The target is a DUF4158 domain-containing protein, or possibly one domain of it.

Target sequence: MRRTPTISPLKPDQRSFLRRLNQVDGEYLMATGLRDKLAACALVQIGYARRHPVFPHHFVIAAAGEYYLDRIMRAD

Starting nanobody, numbered sequentially along the chain: QVQLQESGGGLVQAGGSLRLSCAASGSITSKTSMGWYRQAPGKQREFVAISRGGLIELAGSVKGRFTISRDNAKNTVYLQMNSLEPEDTAVYYCNVIKGLDQYWGQGTQVTVSA

Co-folded model of the target and the binder:
Amino acid sequence: MRRTPTISPLKPDQRSFLRRLNQVDGEYLMATGLRDKLAACALVQIGYARRHPVFPHHFVIAAAGEYYLDRIMRAD
Amino acid sequence: QVQLQESGGGLVQAGGSLRLSCAASGSITSKTSMGWYRQAPGKQREFVAISRGGLIELAGSVKGRFTISRDNAKNTVYLQMNSLEPEDTAVYYCNVIKGLDQYWGQGTQVTVSA
Repeated sequence: MRRTPTISPLKPDQRSFLRRLNQVDGEYLMATGLRDKLAACALVQIGYARRHPVFPHHFVIAAAGEYYLDRIMRAD
Repeated sequence: QVQLQESGGGLVQAGGSLRLSCAASGSITSKTSMGWYRQAPGKQREFVAISRGGLIELAGSVKGRFTISRDNAKNTVYLQMNSLEPEDTAVYYCNVIKGLDQYWGQGTQVTVSA
């Protein structure tokens, strides 16, 4: 079953962490503290980020996450 | 794209030491993960050691015997293997994790004789 993609709003903490992932230019960023770890896990669940295979609190932005940020920037 | 060249494998007696090297060609930084996995005959490939941005993680079975280091100017990672045991016999693979991609070397054989 195939659907037209939709952009679901992120919570502020999730959007903030996603922007930081984007700023490191495709490298992994460590989530520190509970707020960032919860945000990162939510981003992984929806496919906007991926977890490092060895370091469990390191995350990298995925293409869908880049697309989300590009779309909300252009919504001006 | 990253290409990897391992070296330093060989045959050694138990209790001996070997140092593996893996040179990466292509665009990597000190924050790019470089590390080692190994696969013994009939077993799944298993994690050995990794280095990323000054952080190091080692598999529990090799802690205290193996160390990992890297020379970022040469894009090279090293695995110093001391107090080798027959159970360390495997093909050792260099691994690079760069963003969403993983790269693997062709492997270097390490054989530890009793």

Every structure and every effect on binding described here comes from computation, and none was measured in an experiment.

## Mutant 1: Leu55, Glu57 and Asp101

The first mutant combined Leu55 to Ala and Glu57 to Lys in CDR2 with Asp101 to Ser in CDR3, and predicted binding was reduced. Both CDR2 residues still lay against the target's Phe55, but Lys57 lacked the contact that the glutamate had made with target Val54. Position 101 made no lasting contact in either form. Thinner coverage of these hydrophobic target residues may have been the cause, although the replacements could not be judged separately. The starting design remained the running best.

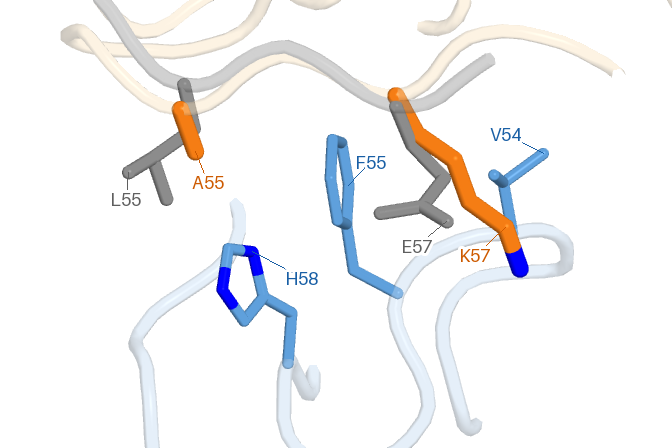
Glu57 to Lys and Leu55 to Ala near target Val54, Phe55 and His58, with old side chains in gray, new ones in orange and target residues in blue. Here and below, any dashes link polar atoms that lie close in one sampled model; the text goes by what most predictions agree on, which may be fewer bonds.

## Mutant 2: Thr32

Thr32 to Arg, in CDR1, was expected to hurt binding. The threonine had only grazed the target's Glu27, whereas the arginine rested against it and formed a salt bridge. The contacts did not explain the loss, though an exposed charge pair often gains little over the same groups in water. Thr32 was kept.

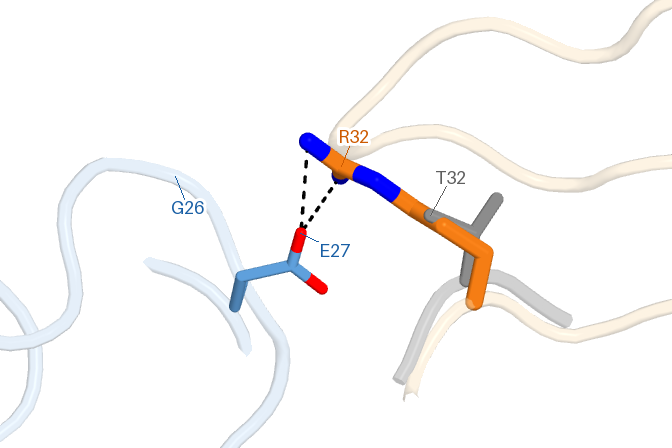
Thr32 to Arg, shown with target Gly26 and Glu27.

## Mutant 3: Ile50

With Ile50 to Gln in CDR2, predicted binding was greatly reduced. The isoleucine had packed against Val54 and Phe55 of the target, and the mutant could not be placed on the target with confidence. A polar amide was probably a poor partner for these nonpolar side chains, which offer no hydrogen bonds in exchange for the water it would shed. The replacement was dropped.

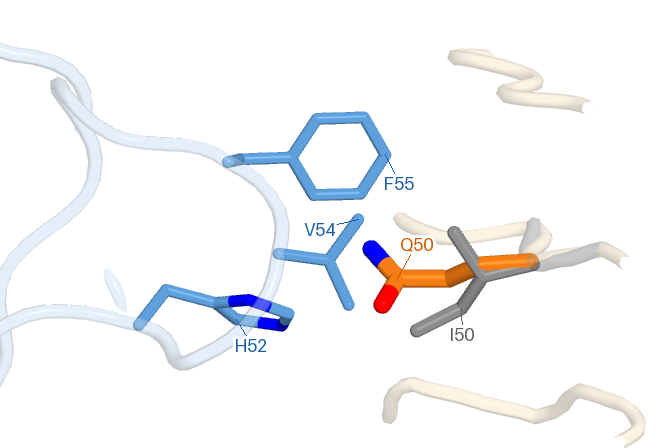
Ile50 to Gln, laid onto the earlier design's pose beside target His52, Val54 and Phe55.

## Mutant 4: Gly99

Replacing Gly99 with Gln in CDR3 reduced predicted binding. The glycine's backbone hydrogen bond to target Tyr28 survived, and the glutamine added a contact with target Gly26. Since glycine adopts backbone angles that other residues find costly, strain in the loop may have outweighed the added contact. The running best was unaltered.

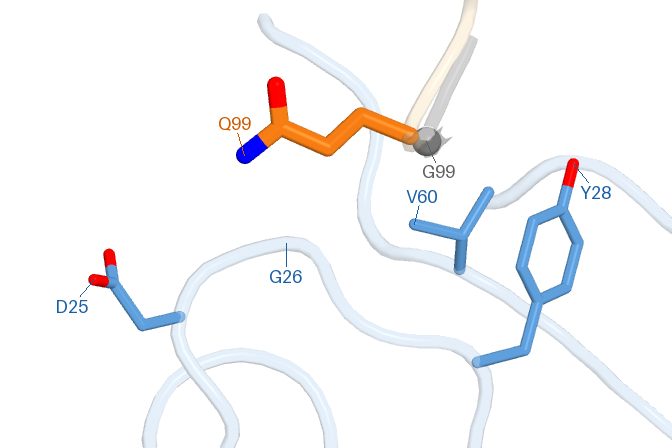
Gly99 to Gln among target Asp25, Gly26, Tyr28 and Val60.

## Mutant 5: Arg52

Arg52 to Phe, in CDR2, improved predicted binding. The arginine had lain against the target's Tyr28, Phe55 and His58, with hydrogen bonds to His58 and the Tyr28 backbone. Phenylalanine gave up those bonds, kept the packing and also reached target His52. Elsewhere, binder Lys31 gained a salt bridge to target Glu27.

This part of the target was lined with aromatic rings, and a further ring probably suited it better than a charge that was costly to bury. The mutant became the running best.

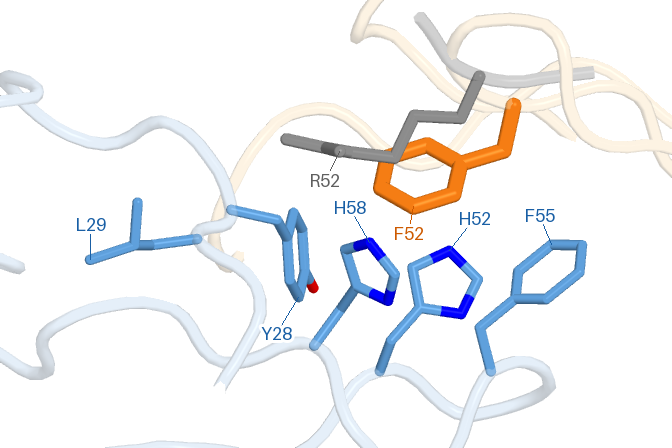
Arg52 to Phe, with target Tyr28, His52, Phe55 and His58.

## Mutant 6: Leu100

Predicted binding was essentially unchanged by Leu100 to Ile in CDR3. In the running best, the leucine touched the target's Arg50, Val60 and Ala62, and its backbone formed a hydrogen bond to Arg50. Isoleucine retained all of this except the Val60 contact. The isomers share their size and nonpolar character, which may explain the tolerance. Leu100 stayed in place.

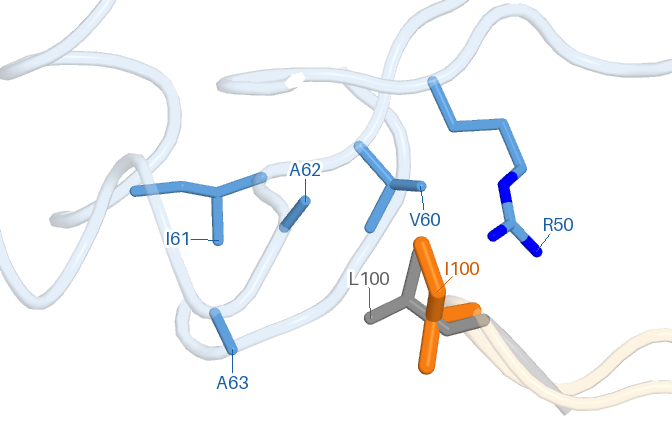
Leu100 to Ile beside target Arg50, Val60 and Ala62.

## Mutant 7: Gly99

Gly99 to Arg was expected to hurt binding. The arginine preserved the backbone hydrogen bond to target Tyr28, lay against Gly26, and engaged Asp25 through both a salt bridge and a hydrogen bond to its backbone. However, binder Lys31 lost its salt bridge with target Glu27. In this setting, the new interactions apparently did not repay that loss and any cost of giving up glycine. The replacement was not adopted.

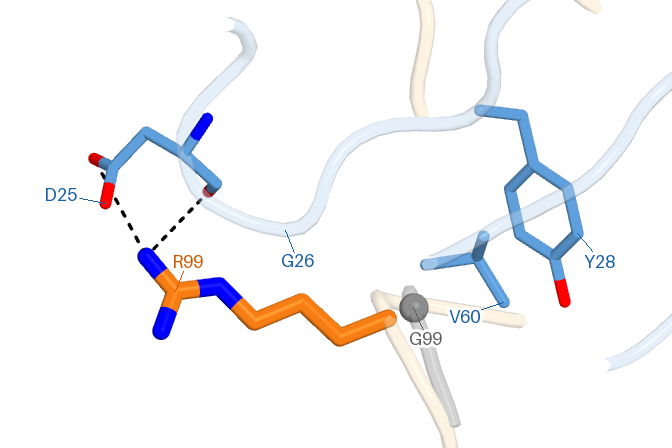
Gly99 to Arg, drawn with target Asp25, Gly26, Tyr28 and Val60.

## Mutant 8: Ile97

Changing Ile97 to Asn in CDR3 sharply reduced predicted binding. The isoleucine had sat against the target's Tyr28 and Pro53, and no reliable model of the complex emerged with asparagine. Tyrosine and proline rings present broad nonpolar faces, which a short polar side chain would probably cover poorly. Ile97 was retained.

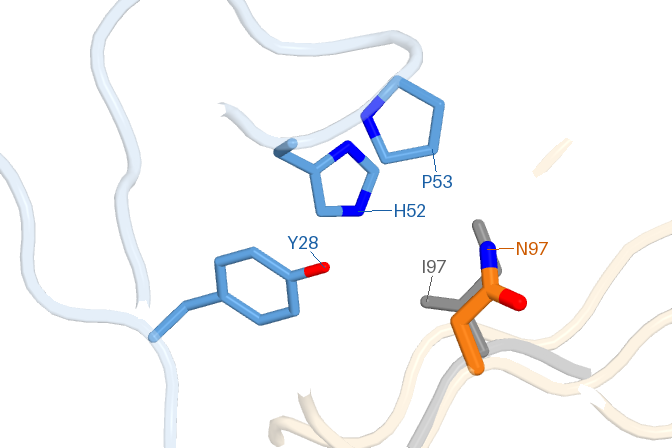
Ile97 to Asn near target Tyr28, His52 and Pro53.

## Mutant 9: Gly99

For Gly99 to Asn, predicted binding was greatly reduced. The backbone still bonded to target Tyr28, but the asparagine side chain found no partner, and the neighboring binder Leu100 lost contact with target Val60. The replacement may have disturbed the loop while offering nothing in return, though these modest changes did not fully account for so large an effect. The running best kept its glycine.

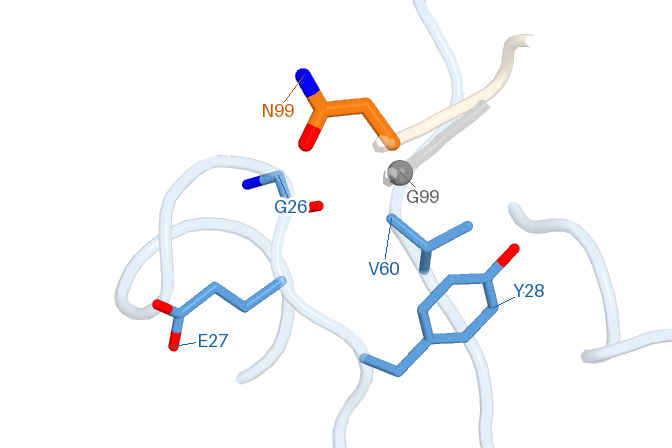
Gly99 to Asn, with target Gly26, Glu27, Tyr28 and Val60.

## Mutant 10: Ile50

Ile50 to Met was expected to help binding. Methionine met the same target residues as isoleucine, Val54 and Phe55, while binder Phe52 lost its contact with target His52 and binder Leu100 its contact with target Ala62. The gain was therefore not evident from the contacts. A flexible, unbranched chain may have fitted the surface more closely while supplying the nonpolar character that glutamine had lacked. This mutant was taken forward as the running best.

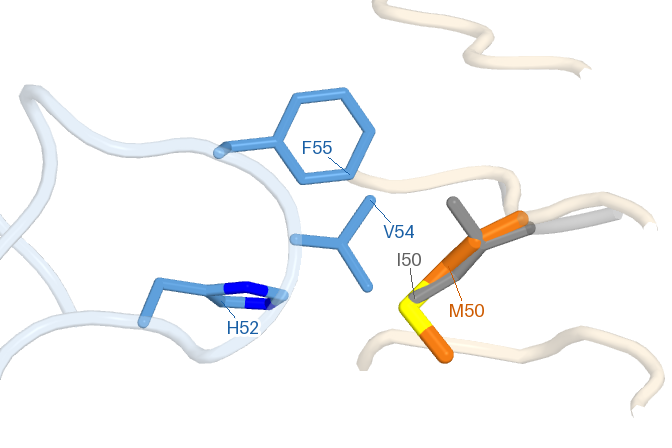
Ile50 to Met beside target His52, Val54 and Phe55.

## Mutant 11: Leu100

Leu100 to Tyr reduced predicted binding. At this stage the leucine lay against target Arg50 and Val60. Tyrosine stayed against Arg50, formed a backbone hydrogen bond to it and reached Ala62, but left Val60. Isoleucine had earlier lost Val60 without penalty, so the bulk or shape of the ring was a likelier cause than that contact alone. The tyrosine was discarded.

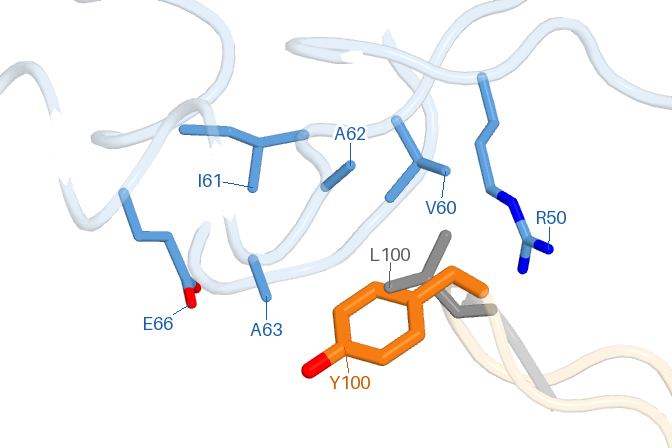
Leu100 to Tyr, shown with target Arg50, Val60, Ala62 and Glu66.

## Mutant 12: Glu57

Glu57 to Ala left predicted binding about the same. The glutamate had touched target Val54 and Phe55, and the alanine touched only Phe55. Neither the charge nor the Val54 contact seemed to contribute much, which also cast doubt on that contact as the explanation for the first mutant. The running best retained Glu57.

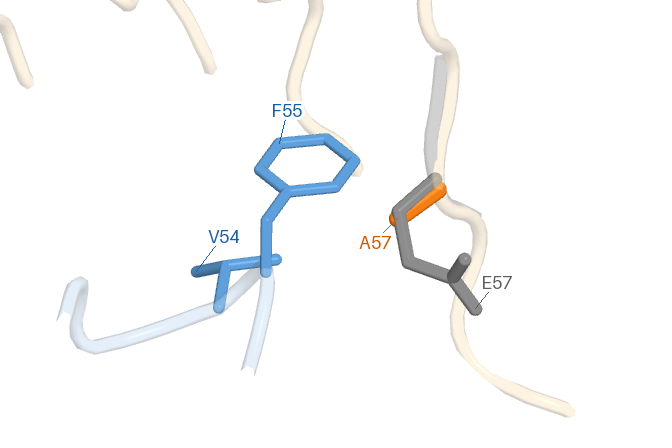
Glu57 to Ala next to target Val54 and Phe55.

## Mutant 13: Leu55, Gly99 and Leu100

Together, Leu55 to Met, Gly99 to Arg and Leu100 to Ile improved predicted binding. Met55 kept the leucine's contact with target Phe55 and extended to His58. Ile100 added target Ala62 to the contacts with Arg50 and Val60, and binder Phe52 regained target His52. Arg99 again touched target Gly26 and formed hydrogen bonds to Tyr28 and the Asp25 backbone, but it now made salt bridges with Glu27 as well as Asp25. Binder Lys31 lost its own bridge to Glu27.

No single replacement could be credited. In an earlier background, Arg99 alone had been unfavorable and Ile100 alone neutral, and Met55 was never tested by itself. Broader packing and fuller pairing with the target's acidic loop may both have contributed. All three replacements passed into the new running best.

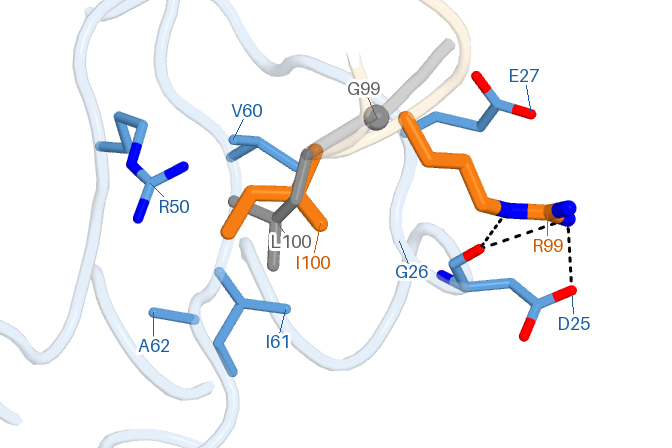
Leu100 to Ile and Gly99 to Arg, with target Asp25, Gly26, Glu27, Arg50, Val60 and Ala62.

## Mutant 14: Phe52

Predicted binding was reduced when Phe52 was replaced with Ser. The ring had spanned the target's Tyr28, His52, Phe55 and His58, of which serine reached only Phe55. Taken with the earlier arginine, this suggested that the site favored a side chain both large and nonpolar. Phe52 was kept.

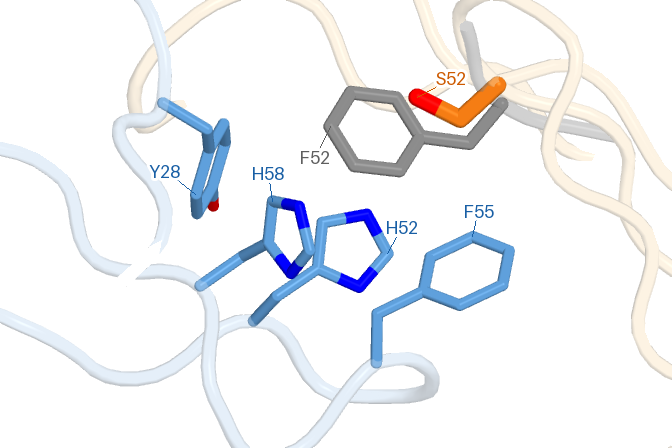
Phe52 to Ser among target Tyr28, His52, Phe55 and His58.

## Mutant 15: Ser33

Ser33 to Arg, in CDR1, was expected to hurt binding severely. The serine had formed a hydrogen bond with target His52, and the mutant had no dependable predicted position on the target. A long, charged side chain probably could not fit where the small hydroxyl had approached the histidine. The replacement was set aside.

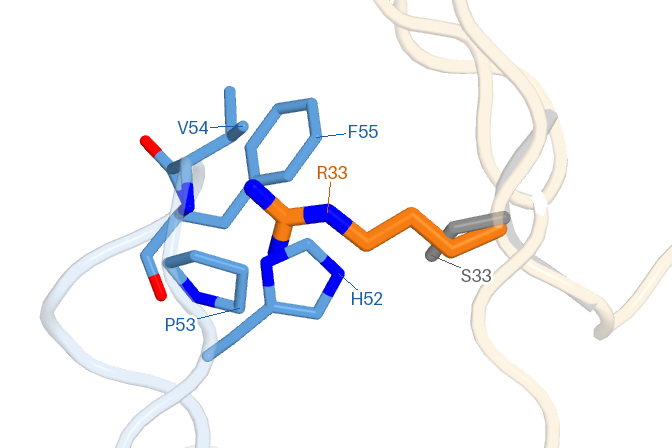
Ser33 to Arg, superimposed on the earlier design's pose with target His52, Pro53, Val54 and Phe55.

## Mutant 16: Ser33, Ile97 and Arg99

The combination of Ser33 to Tyr, Ile97 to Val and Arg99 to Asp greatly reduced predicted binding. The complex could not be modelled with confidence, so any explanation rested on the former contacts. Tyrosine may have crowded target His52, valine may have covered less of Tyr28 and Pro53, and aspartate may have been repelled by Asp25 and Glu27. Their individual shares were unknown, and none was carried forward.

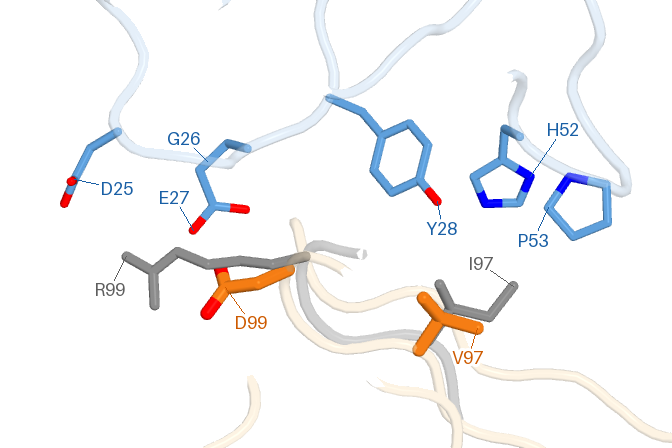
Arg99 to Asp and Ile97 to Val, laid onto the earlier design's pose near target Asp25, Glu27, Tyr28 and Pro53.

## Mutant 17: Lys31

After Lys31 to Arg in CDR1, predicted binding was effectively unchanged. Both side chains rested against target Glu27, and although binder Arg99 lost its backbone hydrogen bond to target Tyr28, there was no clear net cost. One long, basic residue appeared to serve as well as the other. Lys31 remained in the running best.

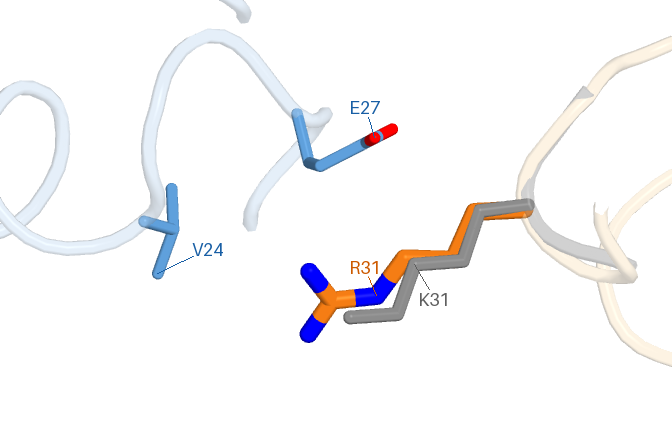
Lys31 to Arg beside target Val24 and Glu27.

## Mutant 18: Met55

Met55 to Tyr was expected to hurt binding. Tyrosine contacted target Phe55 and His58, as methionine had, but binder Phe52 no longer touched target His52. The rigid ring may have fitted less comfortably and shifted its neighbor. That lost contact was unlikely to be the whole explanation, since it had also disappeared with the favorable Ile50 to Met. Met55 was retained.

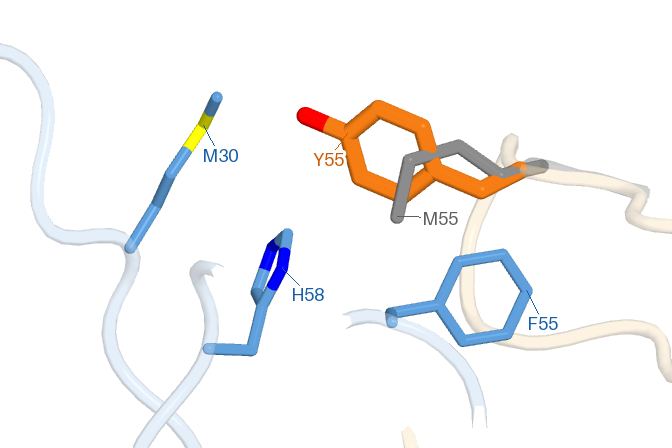
Met55 to Tyr, with target Met30, Phe55 and His58.

## Mutant 19: Lys31, Met55 and Glu57

Combining Lys31 to Gln, Met55 to Tyr and Glu57 to Asp reduced predicted binding. Each new residue kept its predecessor's target partners: Glu27 for Gln31, Phe55 and His58 for Tyr55, and Val54 and Phe55 for Asp57. The contacts thus offered no explanation. Tyr55 had been unfavorable alone and may have been so again, but the effects of the other replacements were unresolved. The running best stood.

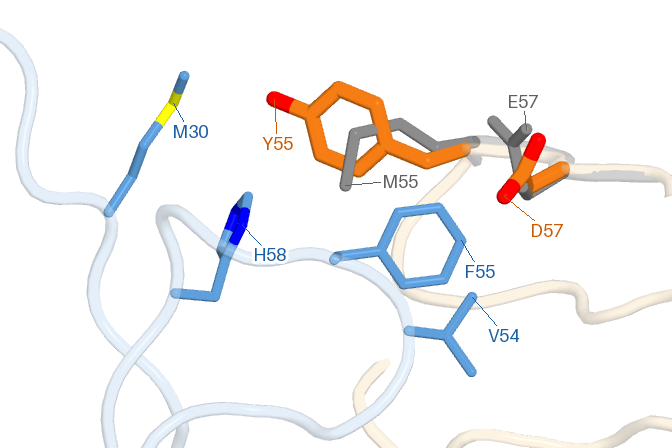
Met55 to Tyr and Glu57 to Asp near target Met30, Val54, Phe55 and His58.

## The final design

The best design overall was mutant 13, which carried Ile50 to Met, Arg52 to Phe, Leu55 to Met, Gly99 to Arg and Leu100 to Ile. Its predicted binding was greatly improved over the start, and its interface was modelled with confidence.

Final sequence: QVQLQESGGGLVQAGGSLRLSCAASGSITSKTSMGWYRQAPGKQREFVAMSFGGMIELAGSVKGRFTISRDNAKNTVYLQMNSLEPEDTAVYYCNVIKRIDQYWGQGTQVTVSA

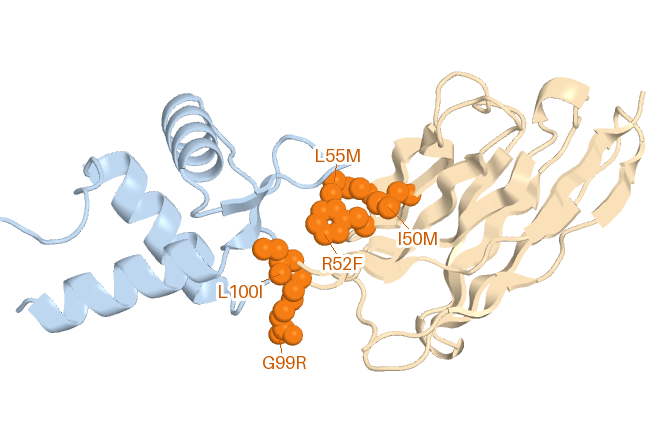
The final complex, with the target in pale blue, the binder in pale orange and the side chains that differ from the start as orange spheres.

## What the predictions favored

The predictions favored nonpolar coverage of the target's Tyr28 and its stretch from His52 to His58. On the binder, this meant an aromatic ring at position 52, methionine at 50 and isoleucine at 97, alongside framework Phe47, which touched target Val54 and was never varied. A small hydrogen-bonding residue, serine, suited position 33 opposite target His52. Flexible methionine was preferred to tyrosine at binder position 55, and leucine or isoleucine served at 100, against the target's Arg50, Val60 and Ala62.

At the target's acidic Asp25 and Glu27, binder Arg99 was favored only in combination with Met55 and Ile100, and every lone replacement of Gly99 was unfavorable. Binder position 31 accepted lysine or arginine, and 57 tolerated alanine.

The changes to avoid in the binder were polar amides at 50, 97 and 99, a small residue at 52, a bulky one at 33, tyrosine at 55 or 100, and arginine at 32. An added salt bridge was not enough to improve predicted binding, and the clearest gains came from nonpolar side chains that appeared to match the shape of the target.